Fitting a minibinder to a carboxypeptidase regulatory-like domain

A surface that mixes aromatic rings with acidic and basic side chains poses a double problem: a binder has to cover nonpolar patches while accommodating the charges around them. Such a site spans strands and loops of this target, a carboxypeptidase regulatory-like domain-containing protein from Marinilabiliaceae. Every structure and binding outcome here comes from computation, not experiment.

Target sequence: MRNTLTLLAYILLISLYSCEKEAGEGGMATIRGKVIIEDYNFDFTILRDTYPAQAYDVYIIYGKDEFYSDKIETSYDGYYEFNYLREGDYKIFAYSKDKTLDYNETSERIAIIKEVSITSKKQTVQVEDIIVAK

Starting binder, a 69-residue minibinder with two helices: QSEKEKKKDKLEREFDEIDEEIQDEMAKEFFKEAKKNGSGGSFEENMKAFDEMMRPFRKEMRKMMLALV

Predicted structure:
Amino acid sequence: MRNTLTLLAYILLISLYSCEKEAGEGGMATIRGKVIIEDYNFDFTILRDTYPAQAYDVYIIYGKDEFYSDKIETSYDGYYEFNYLREGDYKIFAYSKDKTLDYNETSERIAIIKEVSITSKKQTVQVEDIIVAK
Amino acid sequence: QSEKEKKKDKLEREFDEIDEEIQDEMAKEFFKEAKKNGSGGSFEENMKAFDEMMRPFRKEMRKMMLALV
Repeated sequence: MRNTLTLLAYILLISLYSCEKEAGEGGMATIRGKVIIEDYNFDFTILRDTYPAQAYDVYIIYGKDEFYSDKIETSYDGYYEFNYLREGDYKIFAYSKDKTLDYNETSERIAIIKEVSITSKKQTVQVEDIIVAK
Repeated sequence: QSEKEKKKDKLEREFDEIDEEIQDEMAKEFFKEAKKNGSGGSFEENMKAFDEMMRPFRKEMRKMMLALV
């Protein structure tokens, strides 16, 4: 009897968590932003140009997922948009060169991550520009 | 900009194009393996581990490309 009530209480707790909104597709919210390229010479000592990133991969991670669930390419003027999102927390990232590494070490790529929260069903969230080194 | 610097810029961009094509696939495989092994790290922790694993590989690739010039 007591083990049955404990199991039922645990099931009820799990059910309450399952009723909470989860990040992902199936909503009406939108995340949008822009990616800017900082174009450097081979050893990152000279910034040669700065321009919108055309056709650049941008990734979205839903909630506490360990890896991205979707990726899209920016437009010719550097904009991206993830549509039909539910309320919840998200990470948006793009890959960048690591400007802090010496040329003789490696041109390591790092993720530039922006954390985003959607708190209403029809929200459009404008993300701070993602600046990447190329 | 000297001819030597122009040549280095060109080589670096060629390396970047190759690296960019393999980055996504290698990251996918790395994260798939980490998930299978139950390593449980956050995205940020696993990405850092991936970057550290890639560093010596990228260094050797760059050395190979410079030797072909």

Each variant is made from, and compared with, the best design so far, called the reference. Swaps always belong to the binder. They come in pairs, so explanations are inferences and credit can seldom go to one swap.

1. Q: What follows from D to R at position 51 and R to W at position 58, both in helix 2? A: The pair is computed to be strongly favorable and becomes the reference. Binder D51 sits near the like-charged target E108, and binder R58 near the like-charged target R109. The new R51 forms salt bridges with target D98 and E108 and rests against I110. W58 lies against target S107 and E108, with a backbone hydrogen bond to S107. Relieving repulsion at both positions while adding attraction plausibly explains the gain.

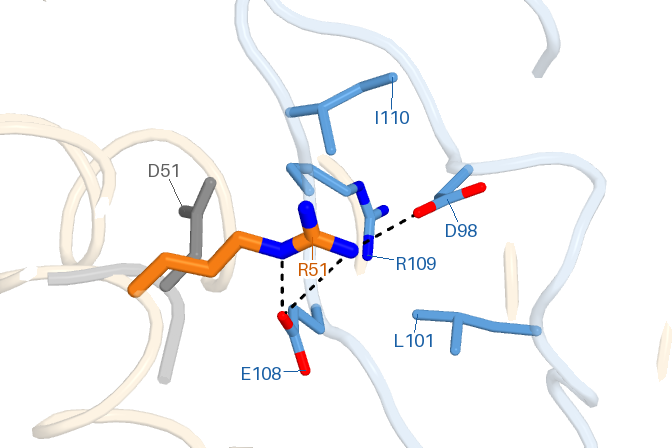
D to R at position 51 near target D98, E108, R109 and I110, with the old side chain gray, the new one orange and target residues blue. These views use one predicted model apiece and draw its polar contacts as dashes; the discussion ignores those that don't recur across predictions.

2. Q: How does the binder fare with F to I at position 31 in helix 1 and R to F at position 62 in helix 2? A: This variant is computed to be very unfavorable, and no reliable placement emerges. In the reference, binder F31 covers target E66 and F67, while binder R62 runs along the target's Y103 to S107 loop, hydrogen bonding to it. Isoleucine offers less flat surface, and a phenyl ring cannot make those bonds. Either could matter.

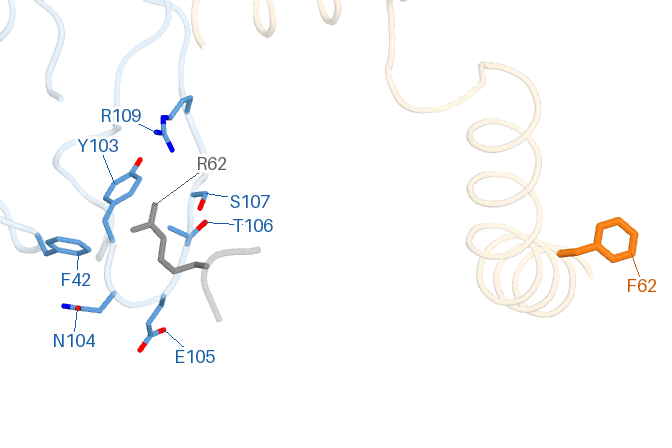
R to F at position 62, overlaid on the reference pose beside target Y103 to S107.

3. Q: What about R to Q at position 13 in helix 1, with R to I at position 62? A: The result is computed to be strongly unfavorable, with the binding pose uncertain. Binder R13 pairs with target D39, though it also lies near the positive R48. Glutamine removes attraction and repulsion alike. I62 lacks the reach and hydrogen bond donors that arginine offers the target loop.

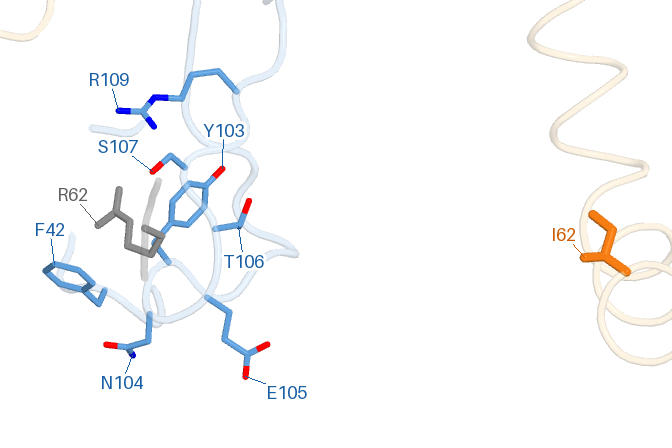
R to I at position 62, overlaid on the reference pose beside target Y103 to S107.

4. Q: What happens with D to L at position 19 in helix 1 and W to E at position 58? A: Together they are computed to be highly unfavorable. Binder D19 only grazes target S107 and R109, and L19 settles against S107. At 58, the ring contacts and backbone bond give way to an acid near target E108, a likely repulsion. Binder K8 and E12 also lose contact with target F42.

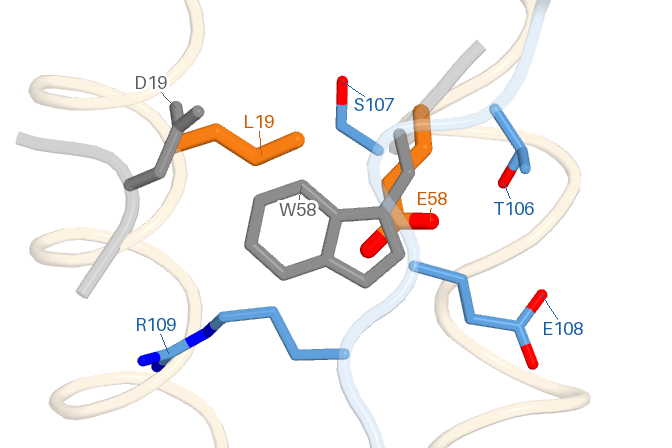
W to E at position 58 and D to L at position 19, with target T106 to R109.

5. Q: How does helix 1 respond to K to P at position 8 and D to N at position 24? A: The variant is computed to be unfavorable. Binder K8 touches target F42 and hydrogen bonds to N104, whereas P8 keeps no lasting contact and may distort the helix. Binder D24 hydrogen bonds to target Y68 and pairs with K71. N24 instead bonds to target Y59 and Y95, which apparently does not make up for the variant's losses.

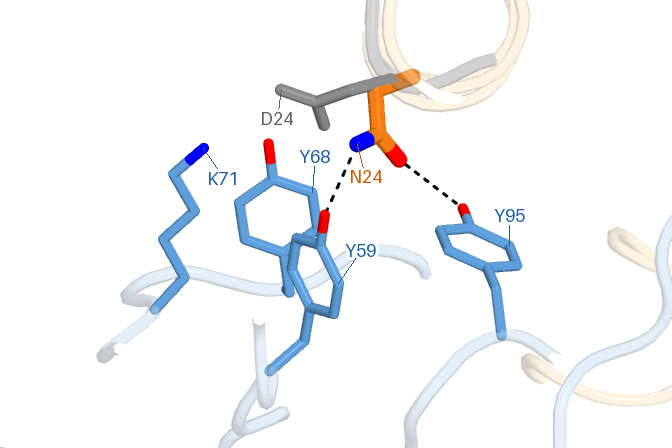
D to N at position 24, with target Y59, Y68, K71 and Y95.

6. Q: What comes of E to R at position 20 in helix 1 and R to Y at position 55 in helix 2? A: This pair is computed to be favorable and is carried into the new reference. Binder E20 faces another acid, target D57. R20 removes that repulsion and lays its long side chain against target Y56, Y95 and R109. Binder Y55 gives up arginine's salt bridge with target E108 and finds no stable partner, so position 20 is the likelier source of the gain.

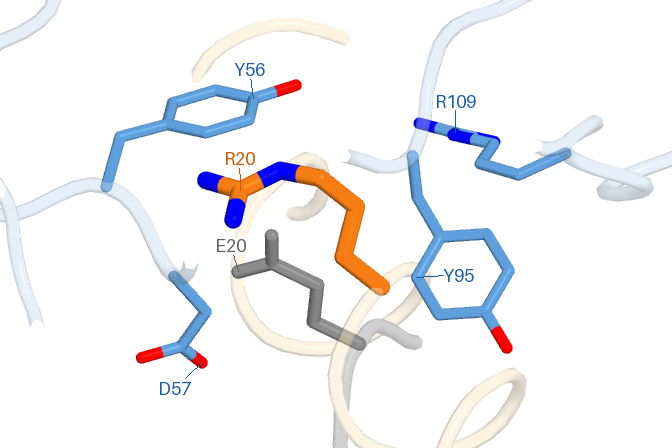
E to R at position 20, with target Y56, D57, Y95 and R109.

7. Q: What is the effect of K to M at position 8 and K to E at position 28, both in helix 1? A: It is computed to be strongly unfavorable. Binder M8 still touches target F42 but loses lysine's hydrogen bond to N104. Binder E28 keeps the contact with target F67 and adds a hydrogen bond to Y68. These local changes hardly explain so large a drop, although binder E12 and D19 also lose their salt bridges to target R109.

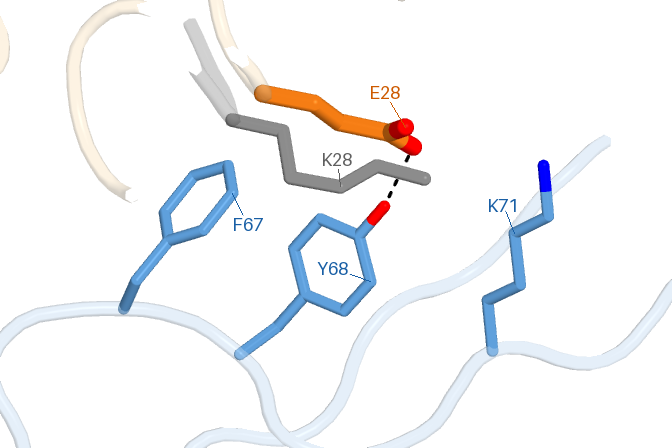
K to E at position 28, with target F67, Y68 and K71.

8. Q: Where do Q to Y at position 23 in helix 1 and R to Y at position 62 lead? A: The variant is computed to be unfavorable by a wide margin. Binder Y23 preserves glutamine's contacts with target Y95 and R109. Binder Y62 still lies along the target loop and bonds to the Y103 backbone, but the hydrogen bonds to T106 and S107 disappear. Position 62 is the likelier cause, suggesting that covering this loop is not enough.

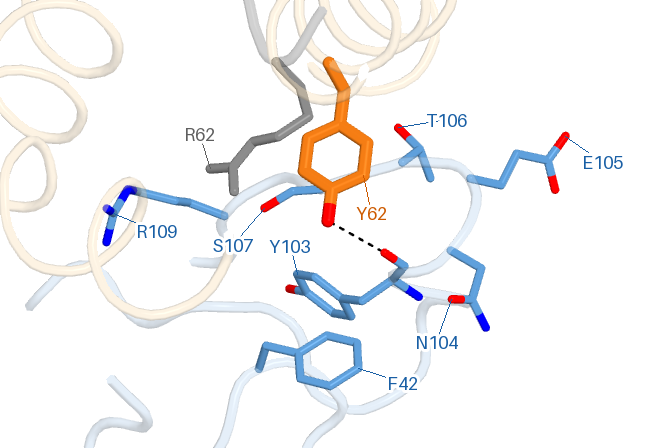
R to Y at position 62, with target Y103 to S107 and R109.

9. Q: What do Q to M at position 23 and K to L at position 28 do? A: They are computed to be very unfavorable, leaving no trustworthy model of the complex. In the reference, binder Q23 rests against target Y95 and R109 and hydrogen bonds to the R109 backbone, while binder K28 lies against target F67. Both replacements are nonpolar, but without a pose the cause remains unclear.

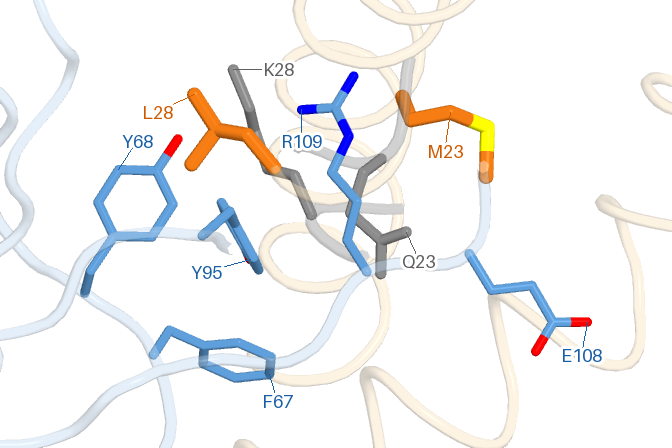
Q to M at position 23 and K to L at position 28, with target F67, Y68, Y95 and R109.

10. Q: How about F to M at position 31 and F to M at position 43, the latter in helix 2? A: A strongly unfavorable change is computed, and the binder cannot be placed with confidence. Binder F43 occupies a largely nonpolar patch formed by target I61, E66, F67, F93 and I113, with binder F31 alongside on E66 and F67. Methionine is hydrophobic but flexible, so this patch may need the shape of a ring.

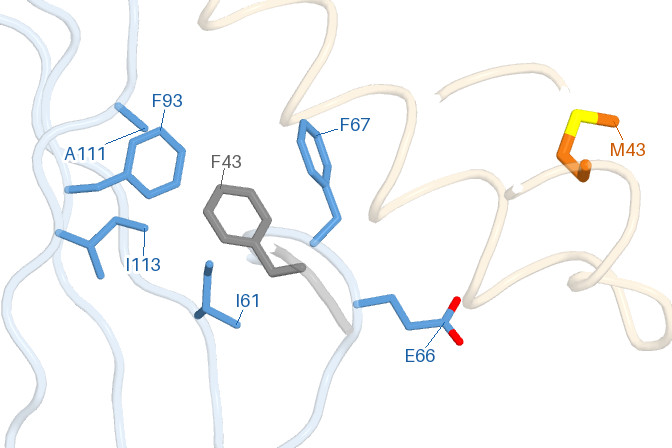
F to M at position 43, overlaid on the reference pose beside target I61, F67, F93 and I113.

11. Q: What results from D to L at position 19 and R to E at position 20? A: This combination is computed to be highly unfavorable. Binder D19 has a salt bridge with target R109 in this reference, while L19 merely brushes S107. Binder E20 surrenders arginine's contacts with target Y56, Y95 and R109 and again faces D57. Both swaps appear to worsen the charge match.

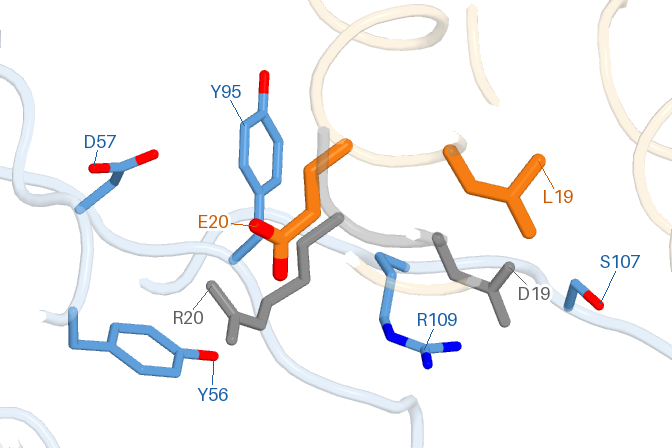
R to E at position 20 and D to L at position 19, with target Y56, D57, Y95 and R109.

12. Q: How do D to Q at position 24 and F to L at position 43 compare with the reference? A: They are computed to be strongly unfavorable, with no dependable pose. Glutamine lengthens and neutralizes binder D24, which meets target Y59, Y68 and K71. Leucine is smaller than binder F43 and may underfill the patch around target F67 and F93. This fits the methionine result, though neither variant isolates position 43.

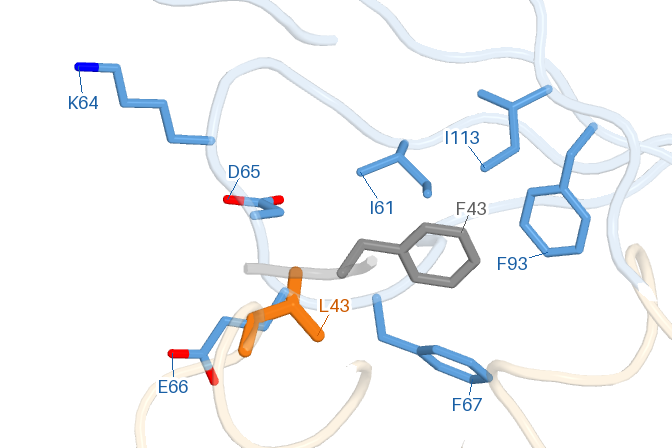
F to L at position 43, overlaid on the reference pose beside target I61, F67, F93 and I113.

13. Q: What follows R to G at position 20 and Q to K at position 23? A: The outcome is computed to be very unfavorable. Binder R20 and Q23 both lie against target Y95 and R109, but their replacements only skim R109. Glycine has no side chain to cover the tyrosines and tends to loosen helices, while lysine brings a positive charge toward the target's arginine.

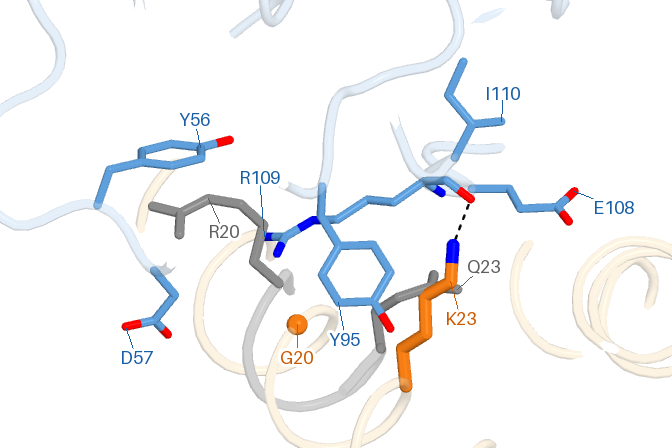
R to G at position 20 and Q to K at position 23, with target Y56, Y95 and R109.

14. Q: What happens in helix 1 with Q to F at position 23 and A to V at position 34? A: The variant is computed to be favorable, and both swaps enter the reference. Binder F23 gives up glutamine's hydrogen bond to the target R109 backbone but spreads across Y95, E108 and R109. Binder V34 reaches target E66, where alanine has no steady contact. Binder D24 gains a hydrogen bond to target Y95 while losing its salt bridge with K71. Broader surface contact may outweigh the lost bonds.

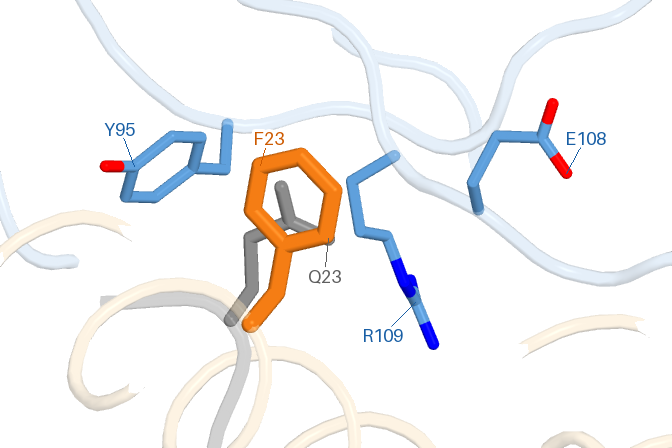
Q to F at position 23, with target Y95, E108 and R109.

15. Q: What is the effect of E to Q at position 12 and A to D at position 27, both in helix 1? A: These swaps are computed to be strongly unfavorable. Binder E12 lies against target F42 and Y103 and pairs with K97, whereas Q12 hardly reaches any of them. Binder D27 trades alanine's contact with target F67 for a hydrogen bond to Y95. Placing a charge in these aromatic surroundings may be costly.

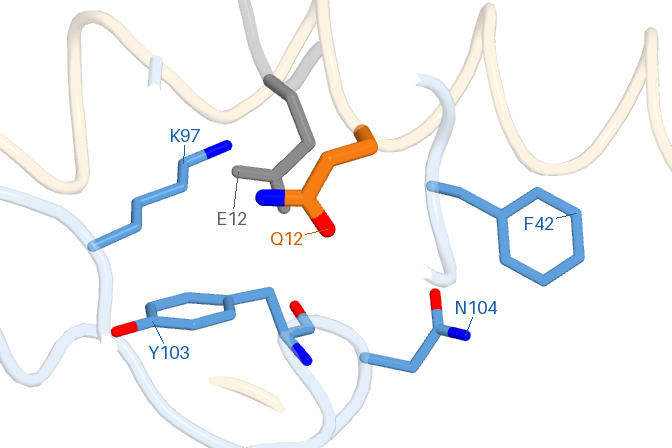
E to Q at position 12, with target F42, K97, Y103 and N104.

16. Q: What if E to Q at position 12 comes with K to R at position 35, also in helix 1? A: This too is computed to be unfavorable, though less so. Binder Q12 keeps target F42 but loses Y103 and the salt bridge with K97. Either base at binder position 35 only grazes target E66. That points to a cost at 12, and suggests D27 adds its own in the preceding variant.

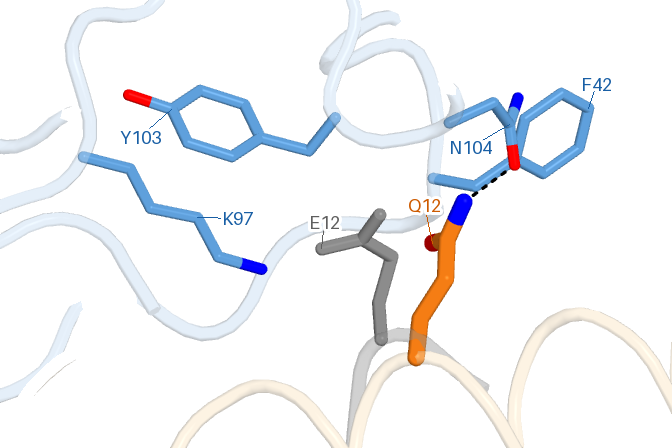
E to Q at position 12, shown with target F42, K97, Y103 and N104.

17. Q: How does A to D at position 27 fare with R to Q at position 62? A: The pair is computed to be highly unfavorable, and its pose is unresolved. Binder A27 sits against target F67, while binder R62 hydrogen bonds to target Y103 and lies along E105 and T106. Glutamine can hydrogen bond but is shorter and neutral. Both positions feature in earlier losses, so either may be responsible.

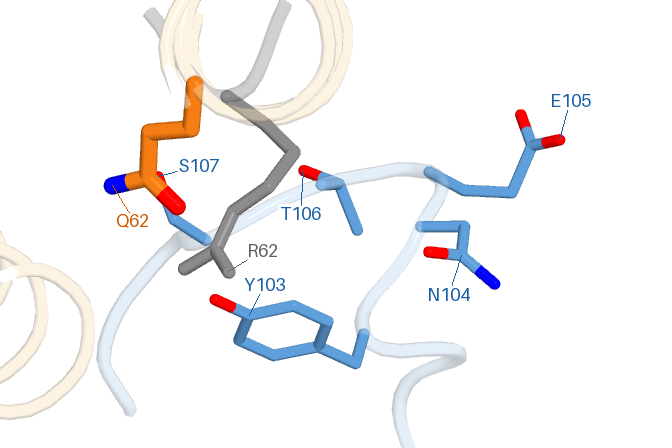
R to Q at position 62, overlaid on the reference pose beside target Y103 to S107.

The best design overall is variant 14, which carries R20, F23, V34, R51, Y55 and W58. It is computed to be far more favorable than the start, and its interface is predicted with confidence.

Final binder: QSEKEKKKDKLEREFDEIDREIFDEMAKEFFKEVKKNGSGGSFEENMKAFREMMYPFWKEMRKMMLALV

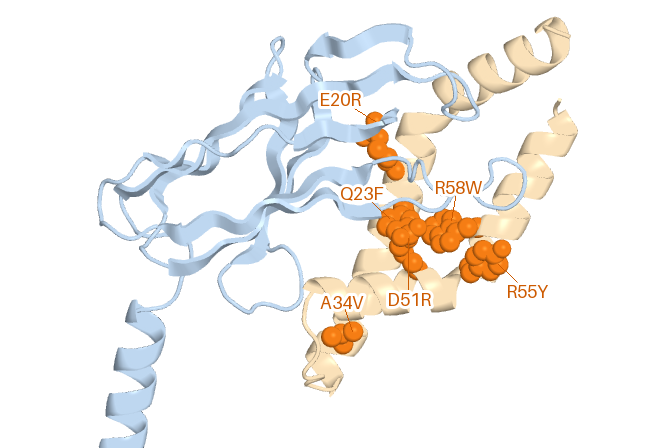
The whole final complex, with the target pale blue, the binder pale orange and side chains that differ from the start as orange spheres.

What does this target want from a binder? The predictions favor charges matched to their neighbors: binder R51 beside target D98 and E108, binder E12 beside target K97, and binder D19 beside target R109. They favor the long side chains of binder R20 across target Y56 and Y95, and binder R62 along the loop beginning at target Y103. Binder D24 supplies hydrogen bonds to target tyrosines.

They also favor rings at binder 31 and 43 around target F67, at binder 23 over target Y95, and at binder 58 against target E108, with a small nonpolar residue at 27. Support for Y55 and V34 is weaker, since each arrives with a partner that could explain the gain.

With the caution that no swap is tested alone, the predictions argue against acids at binder 20, 27, 51 and 58, proline or glycine in helix 1, nonaromatic replacements at 31 and 43, and giving up E12 or R62.